# Design review: a minibinder against sigma-24

The target is the bacterial RNA polymerase subunit sigma-24, a factor that directs the polymerase to particular promoters.

Target sequence: MRPSPDQDARYLEATVAHGRALQRLASATEANPERRRDLLQDMHVALWRSFASFDGRCSVRTWVYRVAHNVAASHVDREQRTRAPFVPLEDIEHLPSAQNLSAEVEESEALSRLNAIIRRLGPPDRQIITLYLEGLDAASIAEITGLSAGAVATRVSRLKTHLARLFQETANV

Starting binder, 66 residues: MSRFDPDSPEFRREFARRLEEAAERFRAAGRPDALPFVQQGRRLLRRGSKYHGELADFFLELAEEV

Here is the predicted structure of the unmutated complex.
């Protein structure tokens, strides 16, 4: 038995409202264009299926991000054997690939460099920064990640400190 | 025509205003190391989507950290 006509309608509304955010998350998760397209497709399938069980106890936005970030995390786990090791947050300003890469032009050199750095972050910082860049507040990020709002705020502050150092060093050649 | 962002022309003006106010603050405070972040925000904003405005604002937040 199909769950309801609401499933299709909610999925379509979600993709109109958040489809670009899913593309951005896929770019921040996977550098290879073919695997990125597969990841994005997996996000959409999971999202559509998830609306069969969505009960409205959180916003559609929160639900979309929760589902999408779970898919992204599983994707990273499956590729862990071939993926570059995660770098501790305090070490990201020393990443040579982030300093050298500006050739992956999607929207800007800065975004391309930021995505390259984000792909090197481990949990939960990769989740936190991608949600923060979508404009979510600490309470919303906490709801999605399962962290406290205080822990989110602390990690965002640390992320900004280290990212500022990284981008300052590459700007000051 | 293509340089107009259909998402929100008013938001582009608001973000541009914030960038220029920040540059003036950093100059007045003797913080030239922050100005490259403002310039990055200007480049992002020229691409014209709301997301680029949010990114420009993020680079202003980074500027406060240096």
């Amino acid at each position: 038995m199909r769950p309801s006509p609401d499933q299709d309608a909610r999925y379509l509304e979600a993709t109109v409202a958040h489809g670009r955010a899913l593309q951005r998350l896929a770019s921040a998760t996977e550098a290879n264009p073919e695997r990125r397209r597969d990841l994005l497709q997996d996000m959409h399938v999971a999202l559509w299926r998830s609306f069969a069980s969505f009960d409205g106890r959180c916003s559609v936005r929160t639900w979309v991000y929760r589902v999408a970030h779970n898919v992204a995390a599983s994707h990273v786990d499956r590729e862990q054997r071939t993926r570059a090791p995660f770098v501790p947050l305090e070490d990201i300003e020393h990443l040579p690939s982030a300093q050298n890469l500006s050739a992956e032009v999607e929207e800007s050199e800065a975004l391309s460099r930021l995505n390259a750095i984000i792909r090197r972050l481990g949990p939960p910082d990769r989740q936190i920064i991608t949600l923060y860049l979508e404009g979510l507040d600490a309470a919303s990020i906490a709801e999605i990640t399962g962290l406290s709002a205080g822990a989110v705020a602390t990690r965002v502050s640390r992320l900004k400190t280290h990212l500022a150092r990284l981008f300052q060093e590459t700007a000051n050649v | 025509m293509s340089r107009f962002d259909p998402d929100s022309p008013e938001f582009r003006r608001e973000f541009a205003r914030r960038l220029e106010e920040a540059a003036e603050r950093f100059r007045a405070a003797g913080r030239p190391d922050a100005l490259p972040f403002v310039q990055q925000g200007r480049r992002l904003l020229r691409r014209g989507s709301k997301y680029h405005g949010e990114l420009a604002d993020f680079f202003l937040e980074l500027a406060e950290e240096v």

The site is largely helical, with hydrophobic target residues such as L111, I129, L133 and F167 alongside the charged R24 and K160. The starting binder meets it with its second and third helices. All structures and binding effects described here are computed estimates and would need to be confirmed by experiment. Each round mutates the parent sequence, meaning the best design so far, and is compared with it.

## Round 1

The mutations are E to D at position 54 and F to Y at position 58. Binder E54 grazes target L133, while F58 sits among target I129, Y132, L133, K160 and L163. The pair is predicted to be strongly deleterious. No reliable pose emerges, possibly because the added hydroxyl suits this mostly nonpolar pocket poorly.

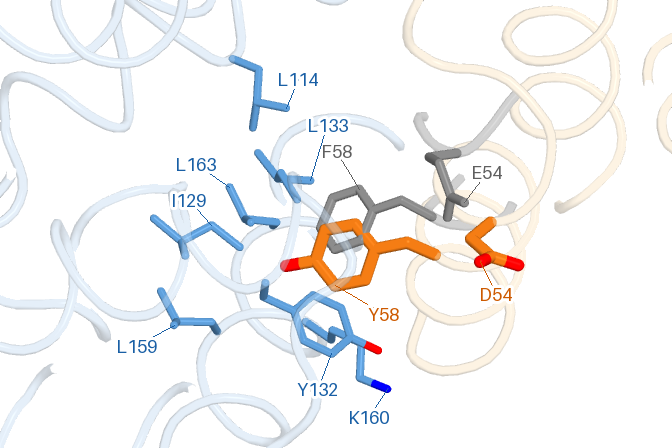
F to Y at position 58 and E to D at position 54, overlaid on the parent's pose, with old side chains gray, new ones orange and target residues, including Y132 and L133, blue. The close-ups each come from a single predicted structure, whose polar contacts are dashed; only those that persist from model to model count as bonds in the text.

## Round 2

Helix 2 takes D to E at position 33 and L to E at position 44, where the old residues only brush target Q168 and S108, respectively. This is expected to help, and both mutations are kept. Binder E33 stays peripheral, but E44 hydrogen-bonds to target S108, a plausible source of the gain. Binder F58 also picks up target L114.

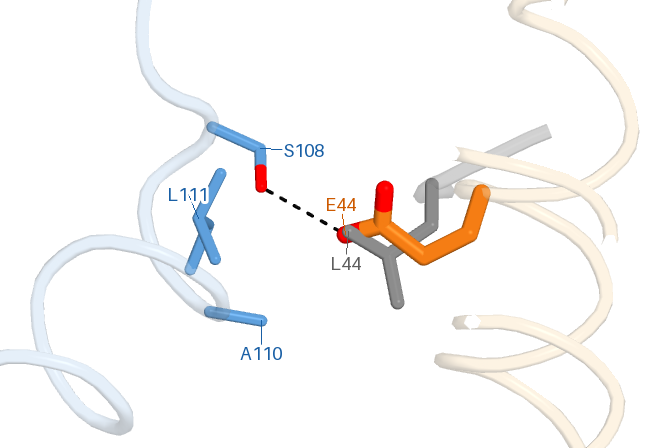
L to E at position 44, beside target S108, A110 and L111.

## Round 3

K to A at position 50 accompanies F to V at position 58. The lysine hardly reaches target E134, whereas the phenylalanine fills the pocket around target I129. The calculation strongly disfavors the variant and cannot place it confidently. Valine is probably too short to replace the ring.

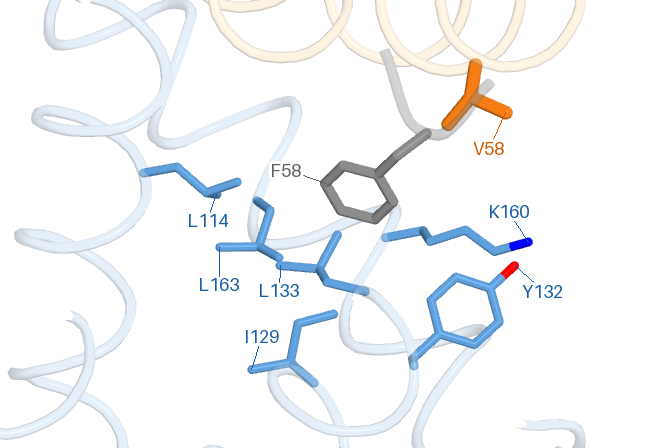
F to V at position 58, overlaid on the parent's pose near target L114, I129 and Y132.

## Round 4

This round makes F to L at position 15, which has no stable target contact, and Y to F at position 51, which rests against target R24, L111, L133 and E134. The result is predicted to be beneficial and becomes the parent sequence. Contacts are unchanged and do not explain it, though shedding a hydroxyl may suit the two target leucines.

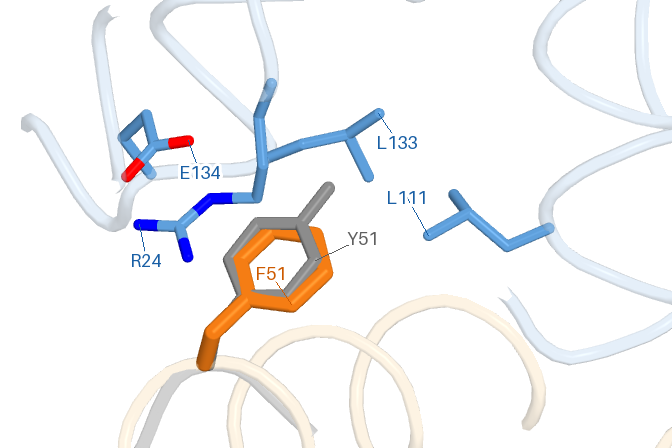
Y to F at position 51, with target R24, L111, L133 and E134.

## Round 5

Helix 3 receives F to W at position 51 and E to Y at position 65. Binder F51 covers the patch at target L111 and L133; binder E65 contacts target K160 and hydrogen-bonds to T161. Together they are expected to hurt badly. With no dependable pose, crowding by the larger rings and loss of that bond are only possibilities.

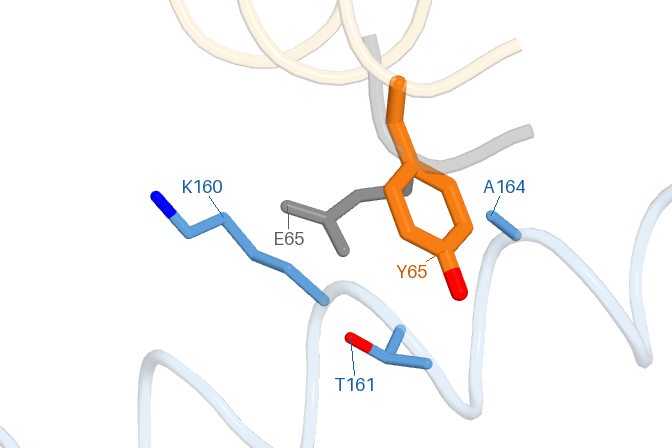
E to Y at position 65, overlaid on the parent's pose near target K160, T161 and A164.

## Round 6

E to A at position 33 comes with F to Y at position 51. The glutamate skims target Q168, and the phenylalanine lies on the leucine patch. The calculation disfavors the pair. Both new residues keep the same neighbors, so contacts offer no explanation.

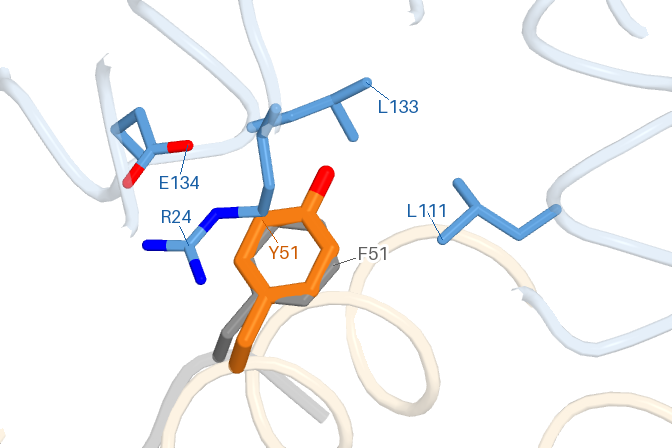
F to Y at position 51, facing target R24, L111, L133 and E134.

## Round 7

F to Y at position 51, on the leucine patch, is now paired with R to S at position 3, a loop residue with no lasting target contact. This is predicted to be deleterious, with contacts unchanged. Rounds 4, 6 and 7 together suggest a preference for phenylalanine, although none isolates it.

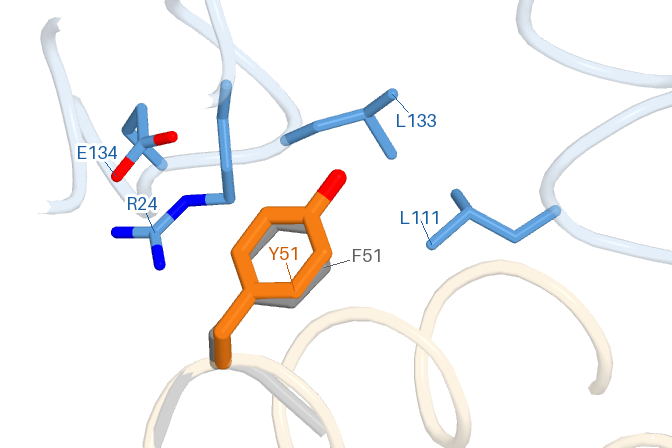
F to Y at position 51, among target R24, L111, L133 and E134.

## Round 8

The mutations are F to S at position 37 and E to M at position 44. Binder F37 lies against target A164, F167 and Q168, and binder E44 bonds to target S108. The change is expected to hurt. Serine scarcely reaches F167, and methionine trades the hydrogen bond for contact with target E107. New contacts from binder P36 and R43 apparently fail to compensate.

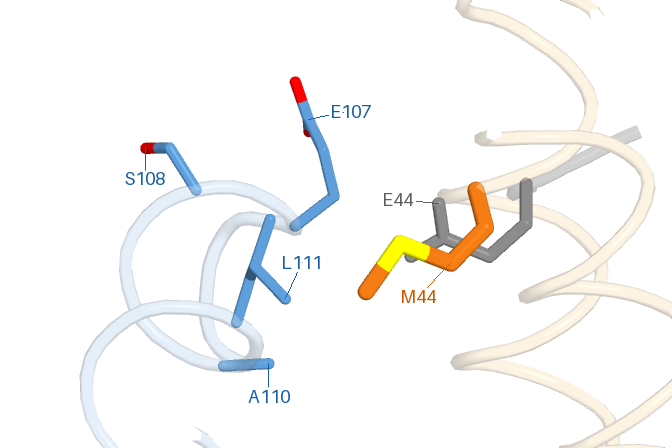
E to M at position 44, near target E107, S108 and A110.

## Round 9

F to V at position 51 and F to Y at position 58 alter the rings on the target's leucine patch and in its I129 pocket. The combination is strongly disfavored by the calculation. No trustworthy pose results; lost coverage and a buried hydroxyl could both contribute.

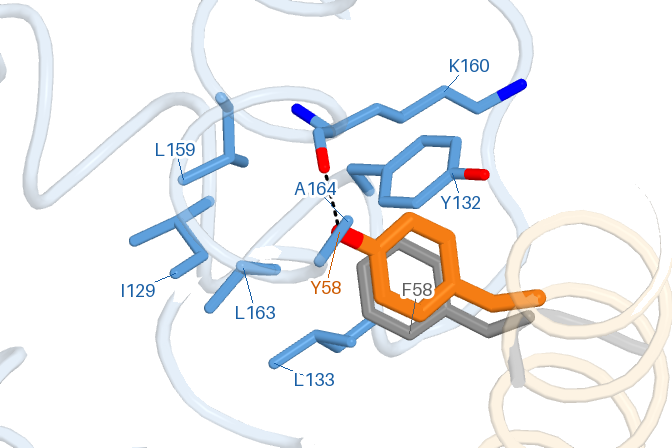
F to Y at position 58, with target I129, Y132, L133 and K160.

## Round 10

E to Y at position 54 joins V to L at position 66, replacing residues that touch target G135 and Q168, respectively. The calculation favors the pair, and both are carried forward. Tyrosine spans target E134 and G135, while leucine keeps Q168.

The binder's N-terminus also engages: the M1 backbone hydrogen-bonds to target D137 and S140, and binder R3 to the backbone of target Y132. The broader side chain at position 54 may help seat this segment.

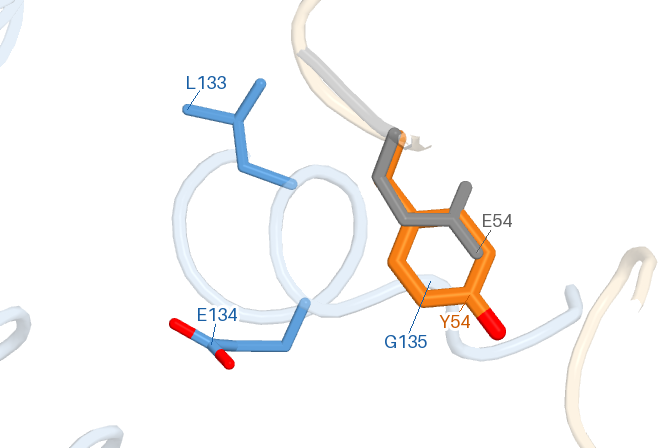
E to Y at position 54, alongside target L133, E134 and G135.

## Round 11

Next come R to Y at position 3 and E to R at position 61. Binder R3 hydrogen-bonds to target Y132, G135 and L136; binder E61 bonds to target Y132 and forms a salt bridge with K160. The predicted effect is strongly deleterious. Tyrosine makes no stable contact, binder M1 loses its bonds, and the new arginine only brushes Y132 and K160. Disrupting two neighboring polar networks is the likely cost.

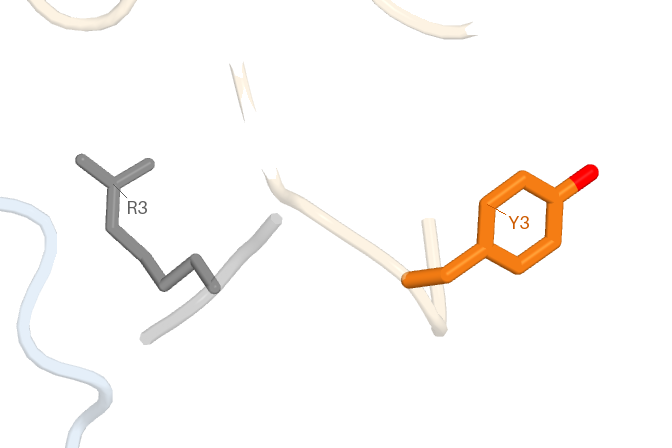
R to Y at position 3, with the parent overlaid on the new pose and no target residue near enough to draw.

## Round 12

E to D at position 33, at the fringe of target Q168, is combined with Y to E at position 54, over target E134 and G135. These reversions are expected to hurt. Glutamate retains only G135, and the N-terminal bonds gained in round 10 disappear. Binder L66 is still present, so it seems insufficient to maintain them.

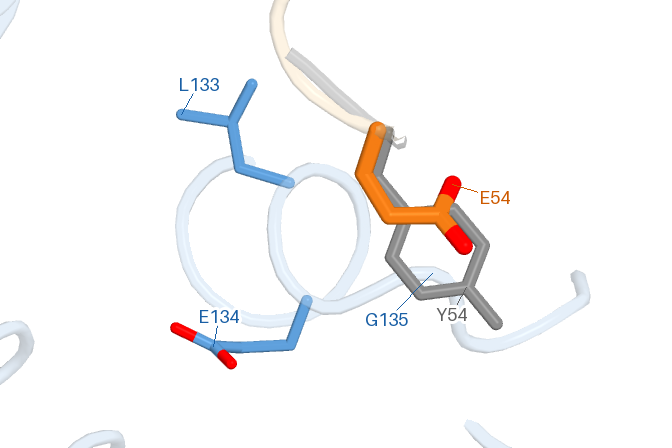
Y to E at position 54, next to target L133, E134 and G135.

## Round 13

This variant carries E to D at position 44, the partner of target S108, and F to I at position 58, in the target's I129 pocket. It is predicted to be highly deleterious and has no reliable placement. Isoleucine may lack the ring's reach and flat shape, and aspartate may fall short of S108.

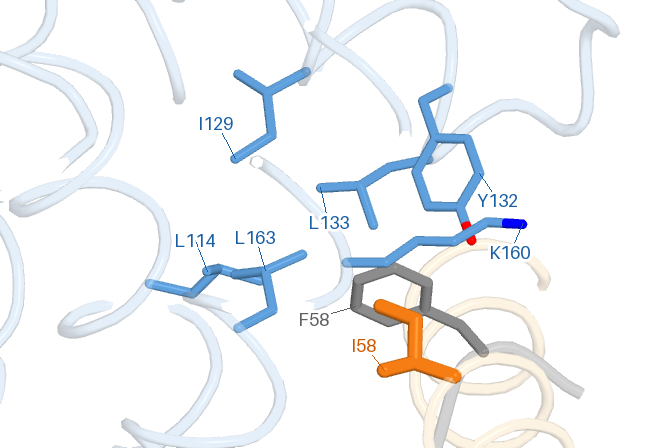
F to I at position 58, amid target L114, I129, Y132 and L133.

## Round 14

E to D at position 33 is tried with E to R at position 61. The first glutamate grazes target Q168; the second holds target Y132 and K160. The calculation disfavors the variant. Although binder D33 gains a backbone hydrogen bond to Q168, arginine puts positive charge near K160, probably turning attraction into repulsion.

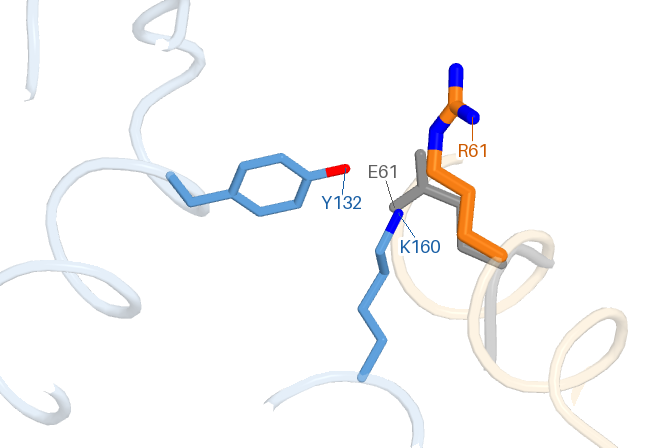
E to R at position 61, with target Y132 and K160.

## Round 15

The mutations are F to Y at position 51, on the leucine patch, and E to D at position 65, against target K160 and T161. They are expected to hurt considerably. Tyrosine loses target L111, and aspartate, presumably too short, gives up the T161 hydrogen bond.

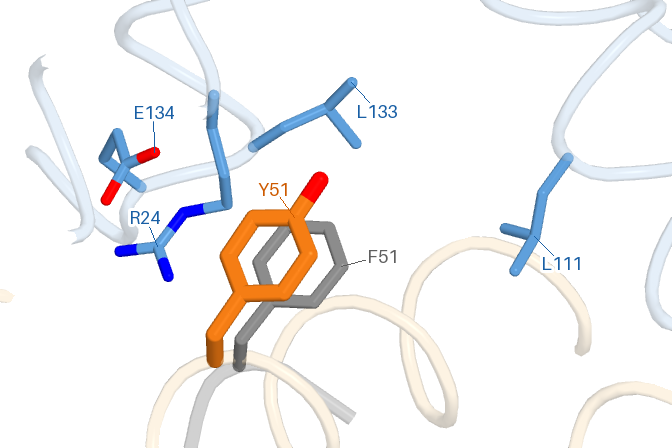
F to Y at position 51, shown with target R24, L111, L133 and E134.

## Round 16

F to Y at position 51 and L to F at position 55 replace two residues that both contact target L111. The outcome is predicted to be strongly deleterious. Binder F55 adds target L114 and L133, but binder Y51 loses L111 and binder E44 loses its bond to target S108. The extra bulk may displace neighboring side chains.

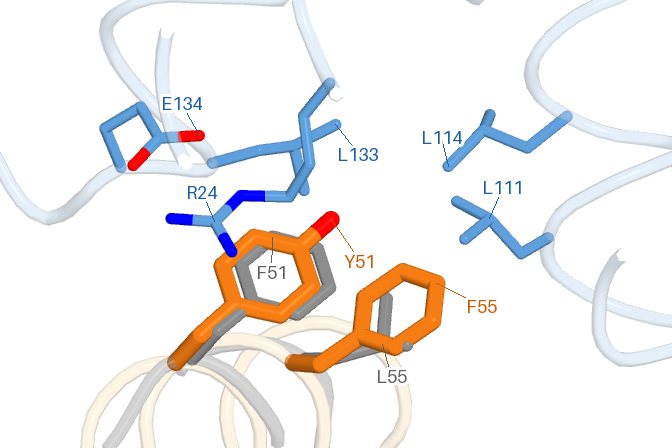
F to Y at position 51 and L to F at position 55, near target L111, L114 and L133.

## Round 17

S to R at position 2 accompanies F to H at position 51. The serine lightly touches target R61 and G135, and the phenylalanine covers the leucine patch. The calculation heavily disfavors this pair. Arginine bonds to the backbone of target E134 but approaches the like-charged target R61. Histidine keeps target R24 and bonds to the L133 backbone, probably a poor exchange for packing against both leucines.

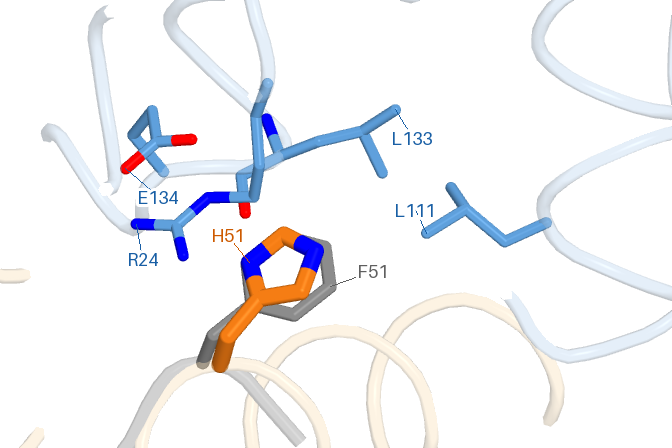
F to H at position 51, beside target R24, L111 and L133.

## Round 18

Here F to E at position 51 alters the ring on the leucine patch, and E to Q at position 61 alters the partner of target Y132 and K160. This is expected to hurt greatly. Glutamate forms a salt bridge with target R20 but leaves the leucines; glutamine hydrogen-bonds to Y132 and K160 without a salt bridge. The new polar contacts seem not to repay those losses.

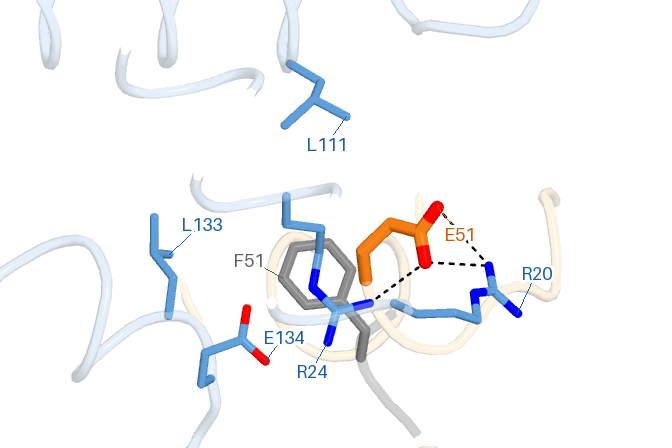
F to E at position 51, with target R20, R24, L111 and L133.

## Round 19

M to N at position 1 and R to F at position 3 change the binder segment bonded to target Y132, G135 through D137, and S140. The pair is predicted to be deleterious. Neither new residue holds a stable contact. Phenylalanine cannot supply arginine's side-chain hydrogen bonds, which may release the whole segment.

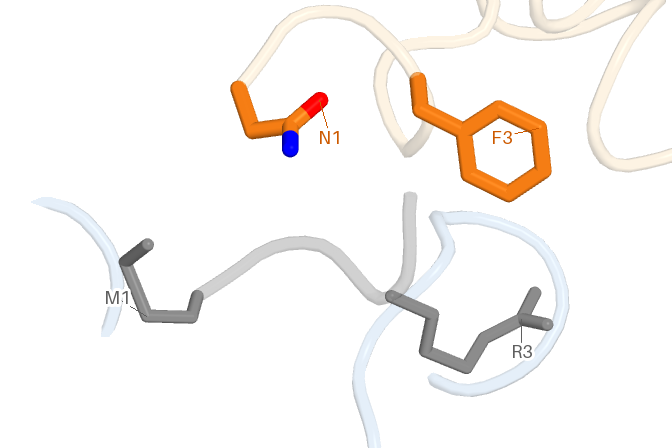
M to N at position 1 and R to F at position 3, with the parent overlaid on the new pose and no target residue within drawing range.

## The best design and what the target wants

The round 10 design, which also carries the mutations of rounds 2 and 4, is the best overall. It is predicted to be far better than the start, with a confidently modelled interface.

Final sequence: MSRFDPDSPEFRRELARRLEEAAERFRAAGRPEALPFVQQGRRELRRGSKFHGYLADFFLELAEEL

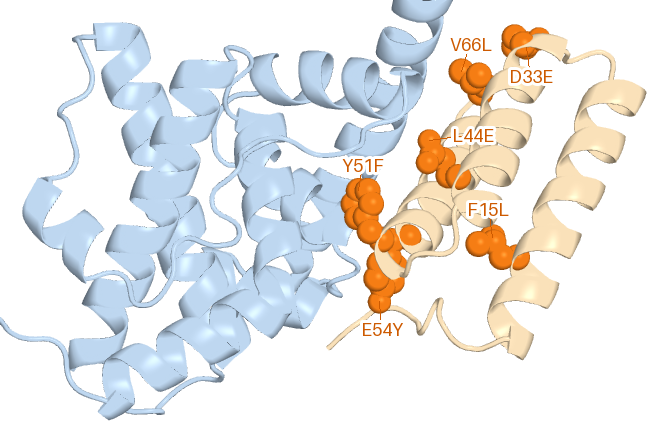
The final complex, with the target pale blue, the binder pale orange and side chains that differ from the start as orange spheres.

The predictions favor a closely fitted hydrophobic core on binder helix 3: F58 in the pocket of target L114, I129, Y132 and L133, F51 on target L111 and L133, and L55 between them. Binder F37 and F59 extend this surface to target F167.

Around the core, they favor binder glutamates at position 61 for target Y132 and K160, at 65 for target T161, and at 44 for target S108. Binder Y54 and an N-terminus bearing R3 cover the target loop around G135.

The calculations argue against smaller, larger or more polar replacements for either core phenylalanine, added bulk at position 55, shortened glutamates, an aromatic residue at position 3, and positive charge facing target K160. Because every round changes two residues, these single-position preferences remain inferences.